Q: The target is the PqqA binding protein of Xanthomonas campestris pv. campestris: MSTISRDSCPALRAGVRLQHDRARDQWVLLAPERVVELDDIALVVAQRYDGTQSLAQIAQTLAAEFDADASEIETDVIELTTTLHQKRLLRL

The starting antibody Fv, numbered sequentially along each chain, is: VH: QVQLQESGPGLVKPSQTLSLTCSFSGFSLTKRMSGVGWIRQPSGKGLEWLAHITSKGNKLYNPSLKSRLTISKDTSKNQVSLKITSVTAADTAVYFCARDLFNSRIFGSWGQGTLVTVSS VL: DIQMTQSTSSLSASVGDRVTITCRASQSINNKLNWYQQKPGKAVKLLIYWASKLQSGVPSRFSGSGSGTDYTLTISSLQQEDFATYFCQQYYSLPPTFGQGTKLEIK

Predicted starting complex, target first:
């Protein structure tokens, strides 16, 4: 239940938002107690957390857009999502 | 913030080996979704892709230059290096490193470039 | 190798104009096309990927379209900061190849 899998449909937890720090040209997940910087890839994934798409669906969409291997993207998406969940930034 | 910075010798004599280093921050090559590529631009000319290395160490080279190119990484230092052997004046260019998104050859973030001049 | 051709090397326009920059591939590339912006002294910036997808943080006045061999970058209302060289790049096959660039000069 609390484990991230390909069928998980995460969204940002209440009070967490995606924000662009224009001064540093840096995207962050802004939470009440912390700021988590996102790189280019993490940003592209995090923008798709809407509570309705599974991680498998997110990976398939990204694979089409980037002409990339869907299974490798899915593995990486699950790894990233697990990390963000452990940081208490997501809800399932 | 993703940042990449190229460093190189500035000036190299013909027939020598050109060595370039890309130092980066804000991402790591320990993750499977990243790669780093090298692109160059001779003065007043277009961009030419040279090489790419993935976090798994897979290497791709421009076939027209493959015999002279060696790309490598040092994951612990967040660095990628490129060597070009037997340089000539035709290798004079600004050299860029760039982050490849999803190993796709879509270059999301670039360094500012470093000029290398090949001259005696 | 797939050759990318930008038939216009330099283009002049005024602030507020709609500007279109074209790119042609020597074979069909199935929308595997990127657009970049290069300004003097600055890092190259990704604007558009997959022919029409706007990169995060890029102003919405930029758009991409096209299919097959013919692609366009459009700036709907040119701004002062859009003075730059724009180039396309295919990622359909190895090696990835770039157009020669179109320098956009603001009158």
């Amino acid at each position: 239940m609390s484990t991230i899998s390909r069928d998980s449909c995460p969204a940002l937890r209440a009070g967490v938002r995606l924000q662009h720090d224009r001064a540093r040209d840096q995207w962050v997940l802004l939470a009440p107690e912390r700021v988590v910087e996102l790189d280019d890839i993490a940003l592209v994934v995090a923008q798709r957390y809407d509570g309705t798409q599974s991680l498998a669906q997110i990976a398939q969409t990204l694979a089409a857009e980037f002409d990339a291997d869907a299974s490798e993207i899915e593995t990486d998406v699950i790894e990233l999502t697990t990390t963000l969940h452990q940081k208490r930034l997501l809800r399932l | 913030q993703v940042q990449l910075q190229e460093s190189g010798p500035g000036l190299v004599k013909p027939s020598q080996t050109l060595s370039l280093t890309c130092s980066f921050s804000g991402f790591s090559l320990t993750k499977r979704m990243s790669g780093v590529g090298w692109i160059r631009q001779p003065s007043g000319k277009g961009l030419e892709w040279l090489a790419h290395i993935t976090s798994k160490g897979n290497k791709l080279y421009n076939p027209s230059l493959k015999s002279r190119l060696t790309i490598s990484k040092d994951t612990s230092k967040n660095q990628v290096s490129l060597k070009i052997t037997s340089v000539t004046a035709a290798d004079t260019a600004v050299y860029f490193c760039a982050r490849d998104l999803f190993n796709s050859r879509i270059f999301g973030s670039w360094g500012q470039g470093t000029l290398v001049t090949v001259s005696s | 190798d797939i050759q990318m051709t930008q038939s216009t090397s330099s283009l002049s326009a005024s602030v507020g104009d709609r500007v279109t920059i074209t790119c042609r591939a020597s074979q069909s590339i199935n929308n595997k096309l990127n657009w970049y912006q290069q300004k003097p002294g600055k890092a190259v910036k990704l604007l558009i990927y997959w022919a029409s997808k706007l990169q995060s943080g890029v102003p919405s006045r930029f758009s991409g379209s096209g299919s097959g061999t013919d692609y366009t970058l459009t700036i709907s209302s040119l701004q002062q900061e859009d003075f730059a060289t724009y180039f396309c790049q295919q990622y359909y096959s190895l090696p990835p190849t770039f157009g020669q660039g179109t320098k956009l000069e603001i009158k």

A: All structures and binding effects here are computed rather than measured, and may be mistaken.

Q: With H: and L: marking the antibody's heavy and light chains, and target residues unprefixed, what does H:Met33Leu/H:Thr54Asp/L:Lys32Arg do?

A: Computed binding holds about level, so the start remains the reference, the best design so far. In CDR-H1, leucine keeps methionine's backbone hydrogen bond to Asp76 but rests against Glu72 and Ile73. L:Arg32 turns a touch on Asp67 into a salt bridge and bonds to Ala64's backbone. Neither residue at H:54 steadily meets the target.

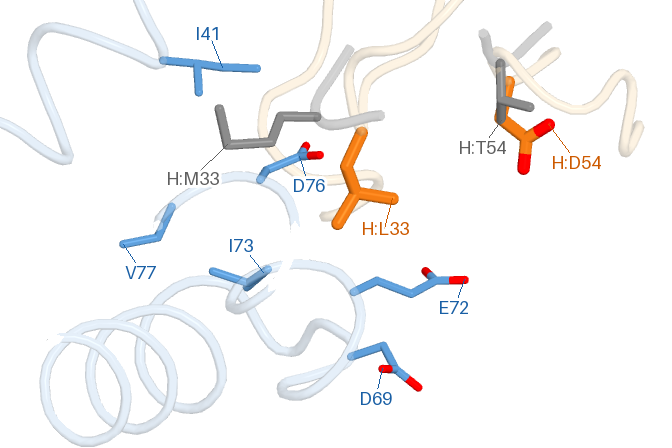
H:Met33Leu/H:Thr54Asp near Glu72, Ile73 and Asp76, with old side chains gray, new ones orange and target residues blue. In every panel, a dashed line is a polar contact in that particular model; a bond that most other predictions lack is treated as absent in the text.

Q: What about H:Arg32His/H:Met33Tyr/H:Asn103Tyr?

A: It roughly ties with the reference and is set aside. H:His32 touches Ile41 instead of Asp76, while H:Tyr33 spreads across Ala68, Glu72 and Ile73 and adds hydrogen bonds. H:103 only grazes Glu72 either way. The broader contact brings no net gain.

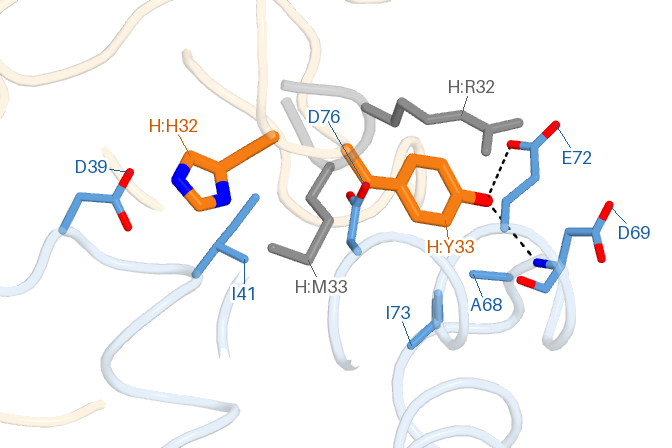
H:Arg32His/H:Met33Tyr with Ile41, Ala68, Glu72, Ile73 and Asp76.

Q: How does L:Trp50Asn fare?

A: The ranking hardly moves, and tryptophan stays. The much smaller asparagine still lies against Glu65, suggesting that this CDR-L2 contact does not require a large ring.

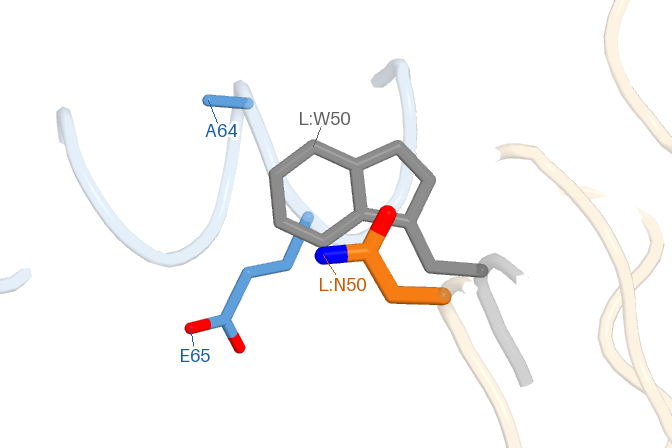
L:Trp50Asn beside Ala64 and Glu65.

Q: And L:Trp50His?

A: This too is about even by the score. Histidine preserves the Glu65 contact and adds a hydrogen bond to its backbone, while L:Tyr49 loses its bond to that residue. The reference stands.

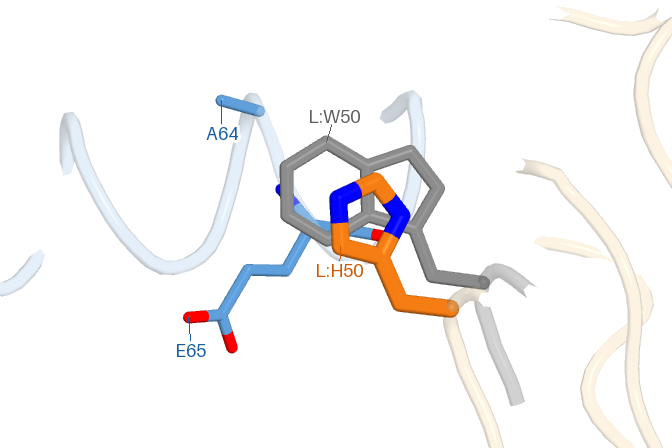
L:Trp50His beside Ala64 and Glu65.

Q: What happens with H:Leu60Tyr/H:Arg105Pro/L:Asn31Lys?

A: Computed binding goes up, and this variant becomes the reference. None of these positions steadily touches the target, before or after. Elsewhere, H:Ser104 gains a hydrogen bond to Phe66's backbone, and L:Tyr49 switches its bond from Glu65 to Arg48. Proline restricts backbone motion and may settle CDR-H3, but no swap can be credited individually.

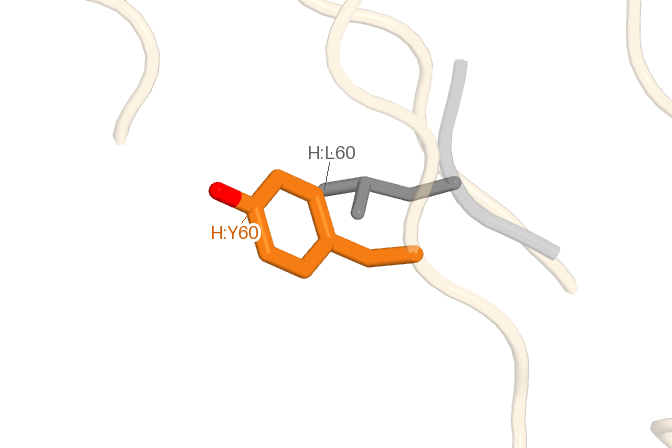
H:Leu60Tyr, with no target residue near enough to draw.

Q: What does H:Ser34Arg do from there?

A: It ranks about the same and is not kept. Arginine retains serine's Ile41 contact and forms salt bridges with Asp39 and Asp76. Meanwhile H:Arg99 trades its Asp39 bridge for one with Asp40, so the new charge may partly just reshuffle pairings on this acidic patch.

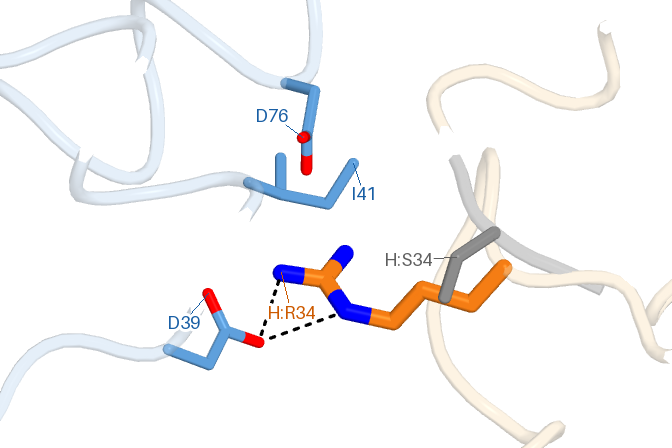
H:Ser34Arg with Asp39, Ile41 and Asp76.

Q: And the swap L:Lys53Asn?

A: Computed binding is essentially unchanged, so lysine stays. A hydrogen bond replaces the salt bridge to Glu65, which suggests a neutral polar partner suffices here.

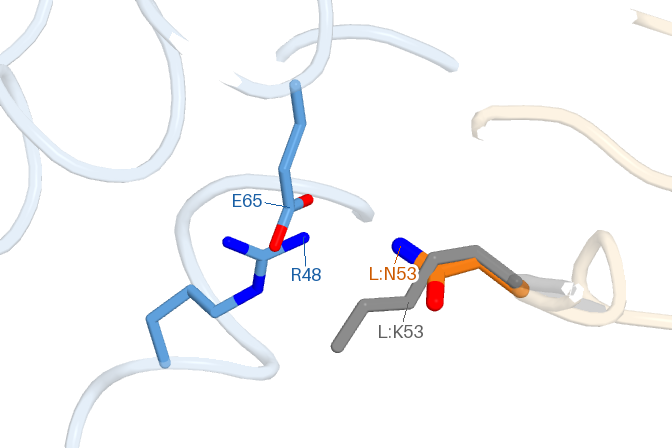
L:Lys53Asn with Arg48 and Glu65.

Q: How does H:Phe102Gln compare?

A: It ranks far lower and is dropped. In the reference, this CDR-H3 phenylalanine nestles among Ile41, Val44, Leu62, Phe66 and Ile73. Polar glutamine probably cannot replace the ring in such a hydrophobic pocket. The variant cannot be placed reliably on the target, so its contacts are unknown.

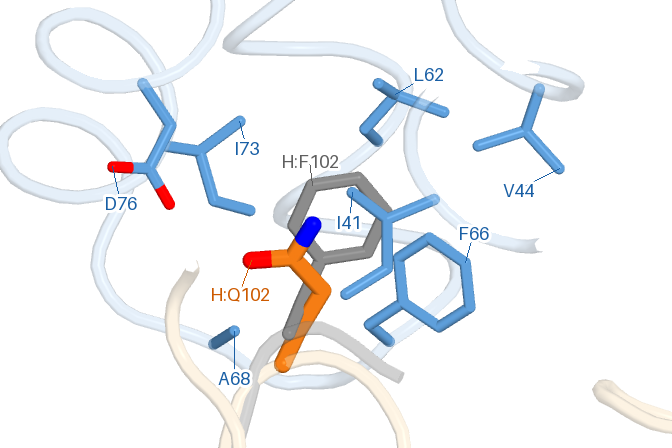
H:Phe102Gln with Ile41, Val44, Leu62, Phe66 and Ile73.

Q: What comes of H:Met33Gly/H:Ser34Arg/L:Tyr49Asn?

A: A near tie, leaving the reference in place. Glycine gives up methionine's contacts with Glu72 and Ile73, while H:Arg34 adds a salt bridge to Asp39. L:Asn49 loses tyrosine's bond to Arg48 and only brushes Glu65 and Phe66. Gains and losses may cancel.

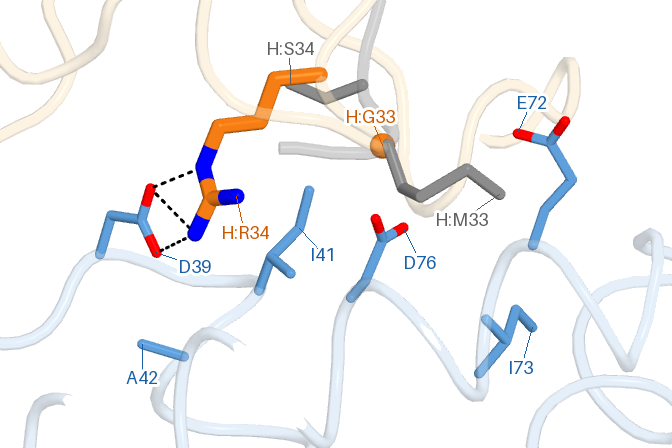
H:Met33Gly/H:Ser34Arg with Asp39, Ile41, Glu72 and Ile73.

Q: And L:Tyr49Asn alone?

A: That is superior by the score and becomes the reference. This framework position loses its Arg48 bond but still meets Phe66, and H:Ser104 gains a hydrogen bond to Asp67's backbone. A smaller side chain may let CDR-H3 sit better. The accompanying heavy-chain swaps apparently masked the benefit in the previous variant.

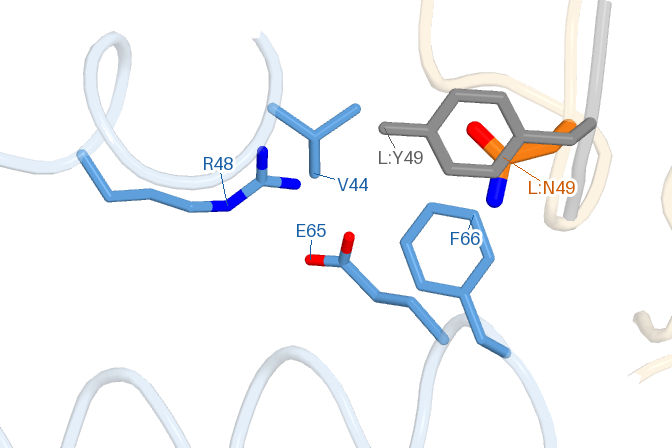
L:Tyr49Asn with Val44, Arg48, Glu65 and Phe66.

Q: What is the effect of L:Lys32Asn?

A: Computed binding goes down, so lysine is retained. It lies along Asp67 and forms a salt bridge with it, whereas the shorter, neutral asparagine scarcely reaches Ala64 or Asp67. Length and positive charge seem useful here, consistent with arginine being tolerated in the first variant.

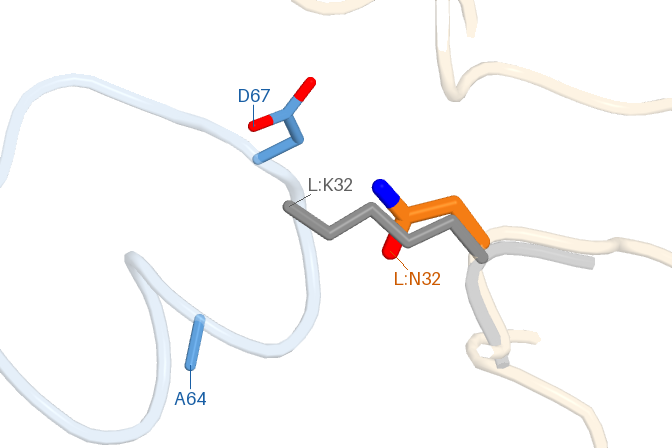
L:Lys32Asn beside Ala64 and Asp67.

Q: Where does H:Met33Arg/H:Lys56Arg/L:Trp50Lys land?

A: It is far inferior by the score and is discarded. H:Arg33 gains a salt bridge to Asp76 but leaves Ile73, and H:Arg56 loses lysine's bridge to Glu72. L:Lys50 stays against Glu65 and bonds to Ala64's backbone. Elsewhere, H:Phe102 loses Leu62 and L:Asn49 loses Phe66. Disturbed hydrophobic packing may contribute, but the swaps' effects cannot be separated.

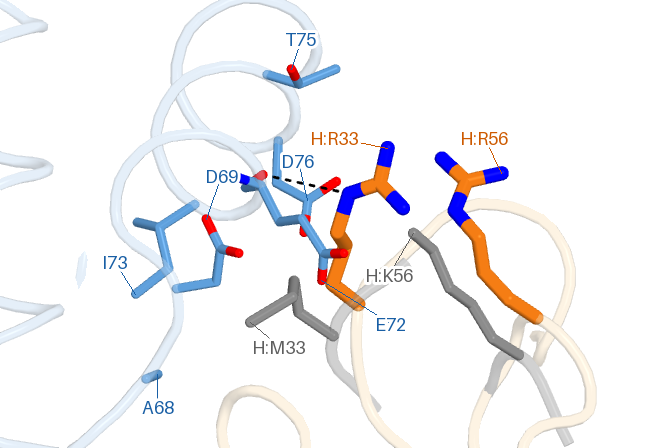
H:Met33Arg/H:Lys56Arg with Glu72, Ile73 and Asp76.

Q: What about L:Tyr91Ser?

A: The variant ranks lower, and tyrosine stays. From CDR-L3, tyrosine hydrogen-bonds to Glu65's backbone and leans on Phe66 and Asp67. Serine also has a hydroxyl but merely skims Asp67, so it is probably too short for the job.

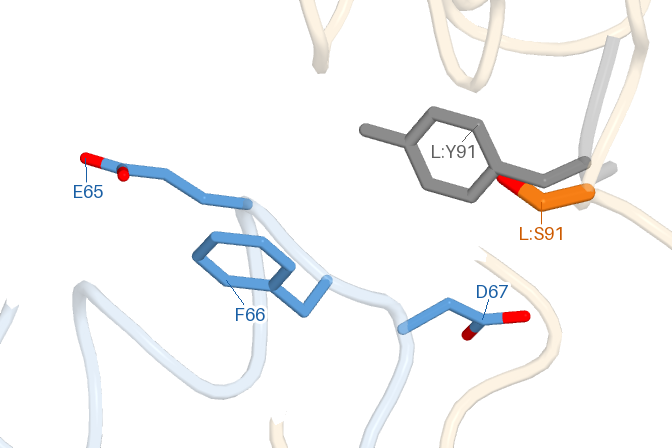
L:Tyr91Ser with Glu65, Phe66 and Asp67.

Q: How does H:Asp100Met/L:Asn49Ile/L:Ser56Ile do?

A: Computed binding falls, and the reference holds. L:Ile56 adds contact with Leu18 but cannot make serine's hydrogen bond to Gln47. L:Ile49 still meets Phe66, and H:Met100 just grazes Ile41, where aspartate had no steady partner. The salt bridges from H:Lys56 and L:Lys32 also vanish. Lost polar pairings may outweigh the added nonpolar contact, though no single swap can be blamed.

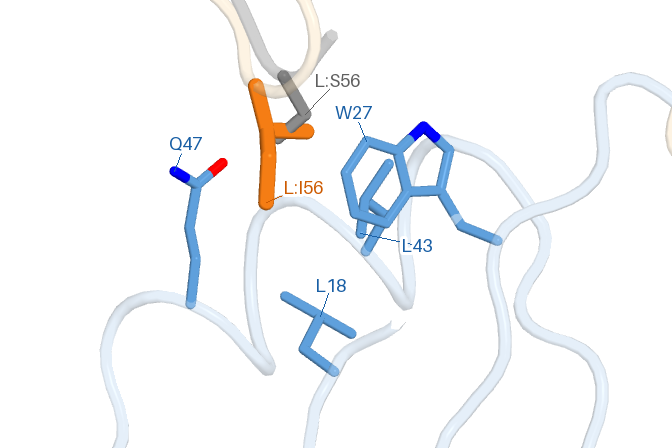
L:Ser56Ile with Leu18, Trp27, Leu43 and Gln47.

Q: And H:Val36Phe?

A: It ranks higher and becomes the reference. Neither side chain has a steady target contact, so direct interactions do not explain the gain. H:Phe27 and H:Thr30 pick up contacts with Asp39, including a hydrogen bond from the threonine, hinting that the larger residue repositions CDR-H1.

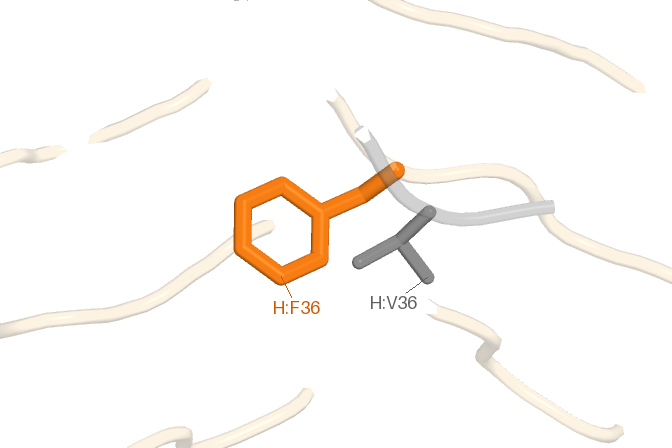
H:Val36Phe, with no target residue near enough to draw.

Q: Which design is best overall?

A: The one carrying H:Val36Phe/H:Leu60Tyr/H:Arg105Pro/L:Asn31Lys/L:Tyr49Asn, which ranks far higher than the start and has a confidently predicted interface: VH: QVQLQESGPGLVKPSQTLSLTCSFSGFSLTKRMSGFGWIRQPSGKGLEWLAHITSKGNKYYNPSLKSRLTISKDTSKNQVSLKITSVTAADTAVYFCARDLFNSPIFGSWGQGTLVTVSS VL: DIQMTQSTSSLSASVGDRVTITCRASQSINKKLNWYQQKPGKAVKLLINWASKLQSGVPSRFSGSGSGTDYTLTISSLQQEDFATYFCQQYYSLPPTFGQGTKLEIK

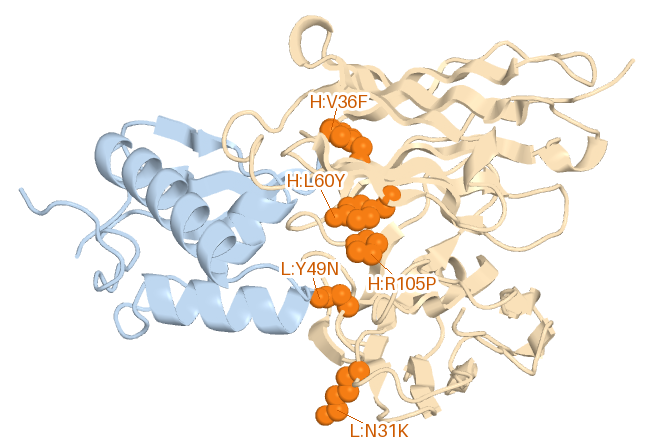
The final complex, with the target pale blue, the binder pale orange and side chains that differ from the start as orange spheres.

Q: What does this target want from a binder?

A: The predictions favor a hydrophobic center, with aromatic H:Phe102 in the pocket lined by Ile41, Val44, Leu62, Phe66 and Ile73, supported by H:Leu101 and H:Ile106. Around it, they favor well-placed positive charges: L:Lys32 at Asp67, H:Lys56 at Glu72, H:Arg99 at Asp39 and Asp40, and H:Arg32 at Asp76 and Glu79. Of these, only L:Lys32 is tested by a lone swap. L:Tyr91 supplies a ring and a far-reaching hydroxyl, and L:Ser56 a small polar partner for Gln47.

The computed gains come with asparagine replacing tyrosine at L:49 and with changes away from the contact surface, such as phenylalanine at H:36. The predictions argue against making H:102 polar, shortening L:32 or L:91, or assuming that extra salt bridges to this acidic surface will improve a design.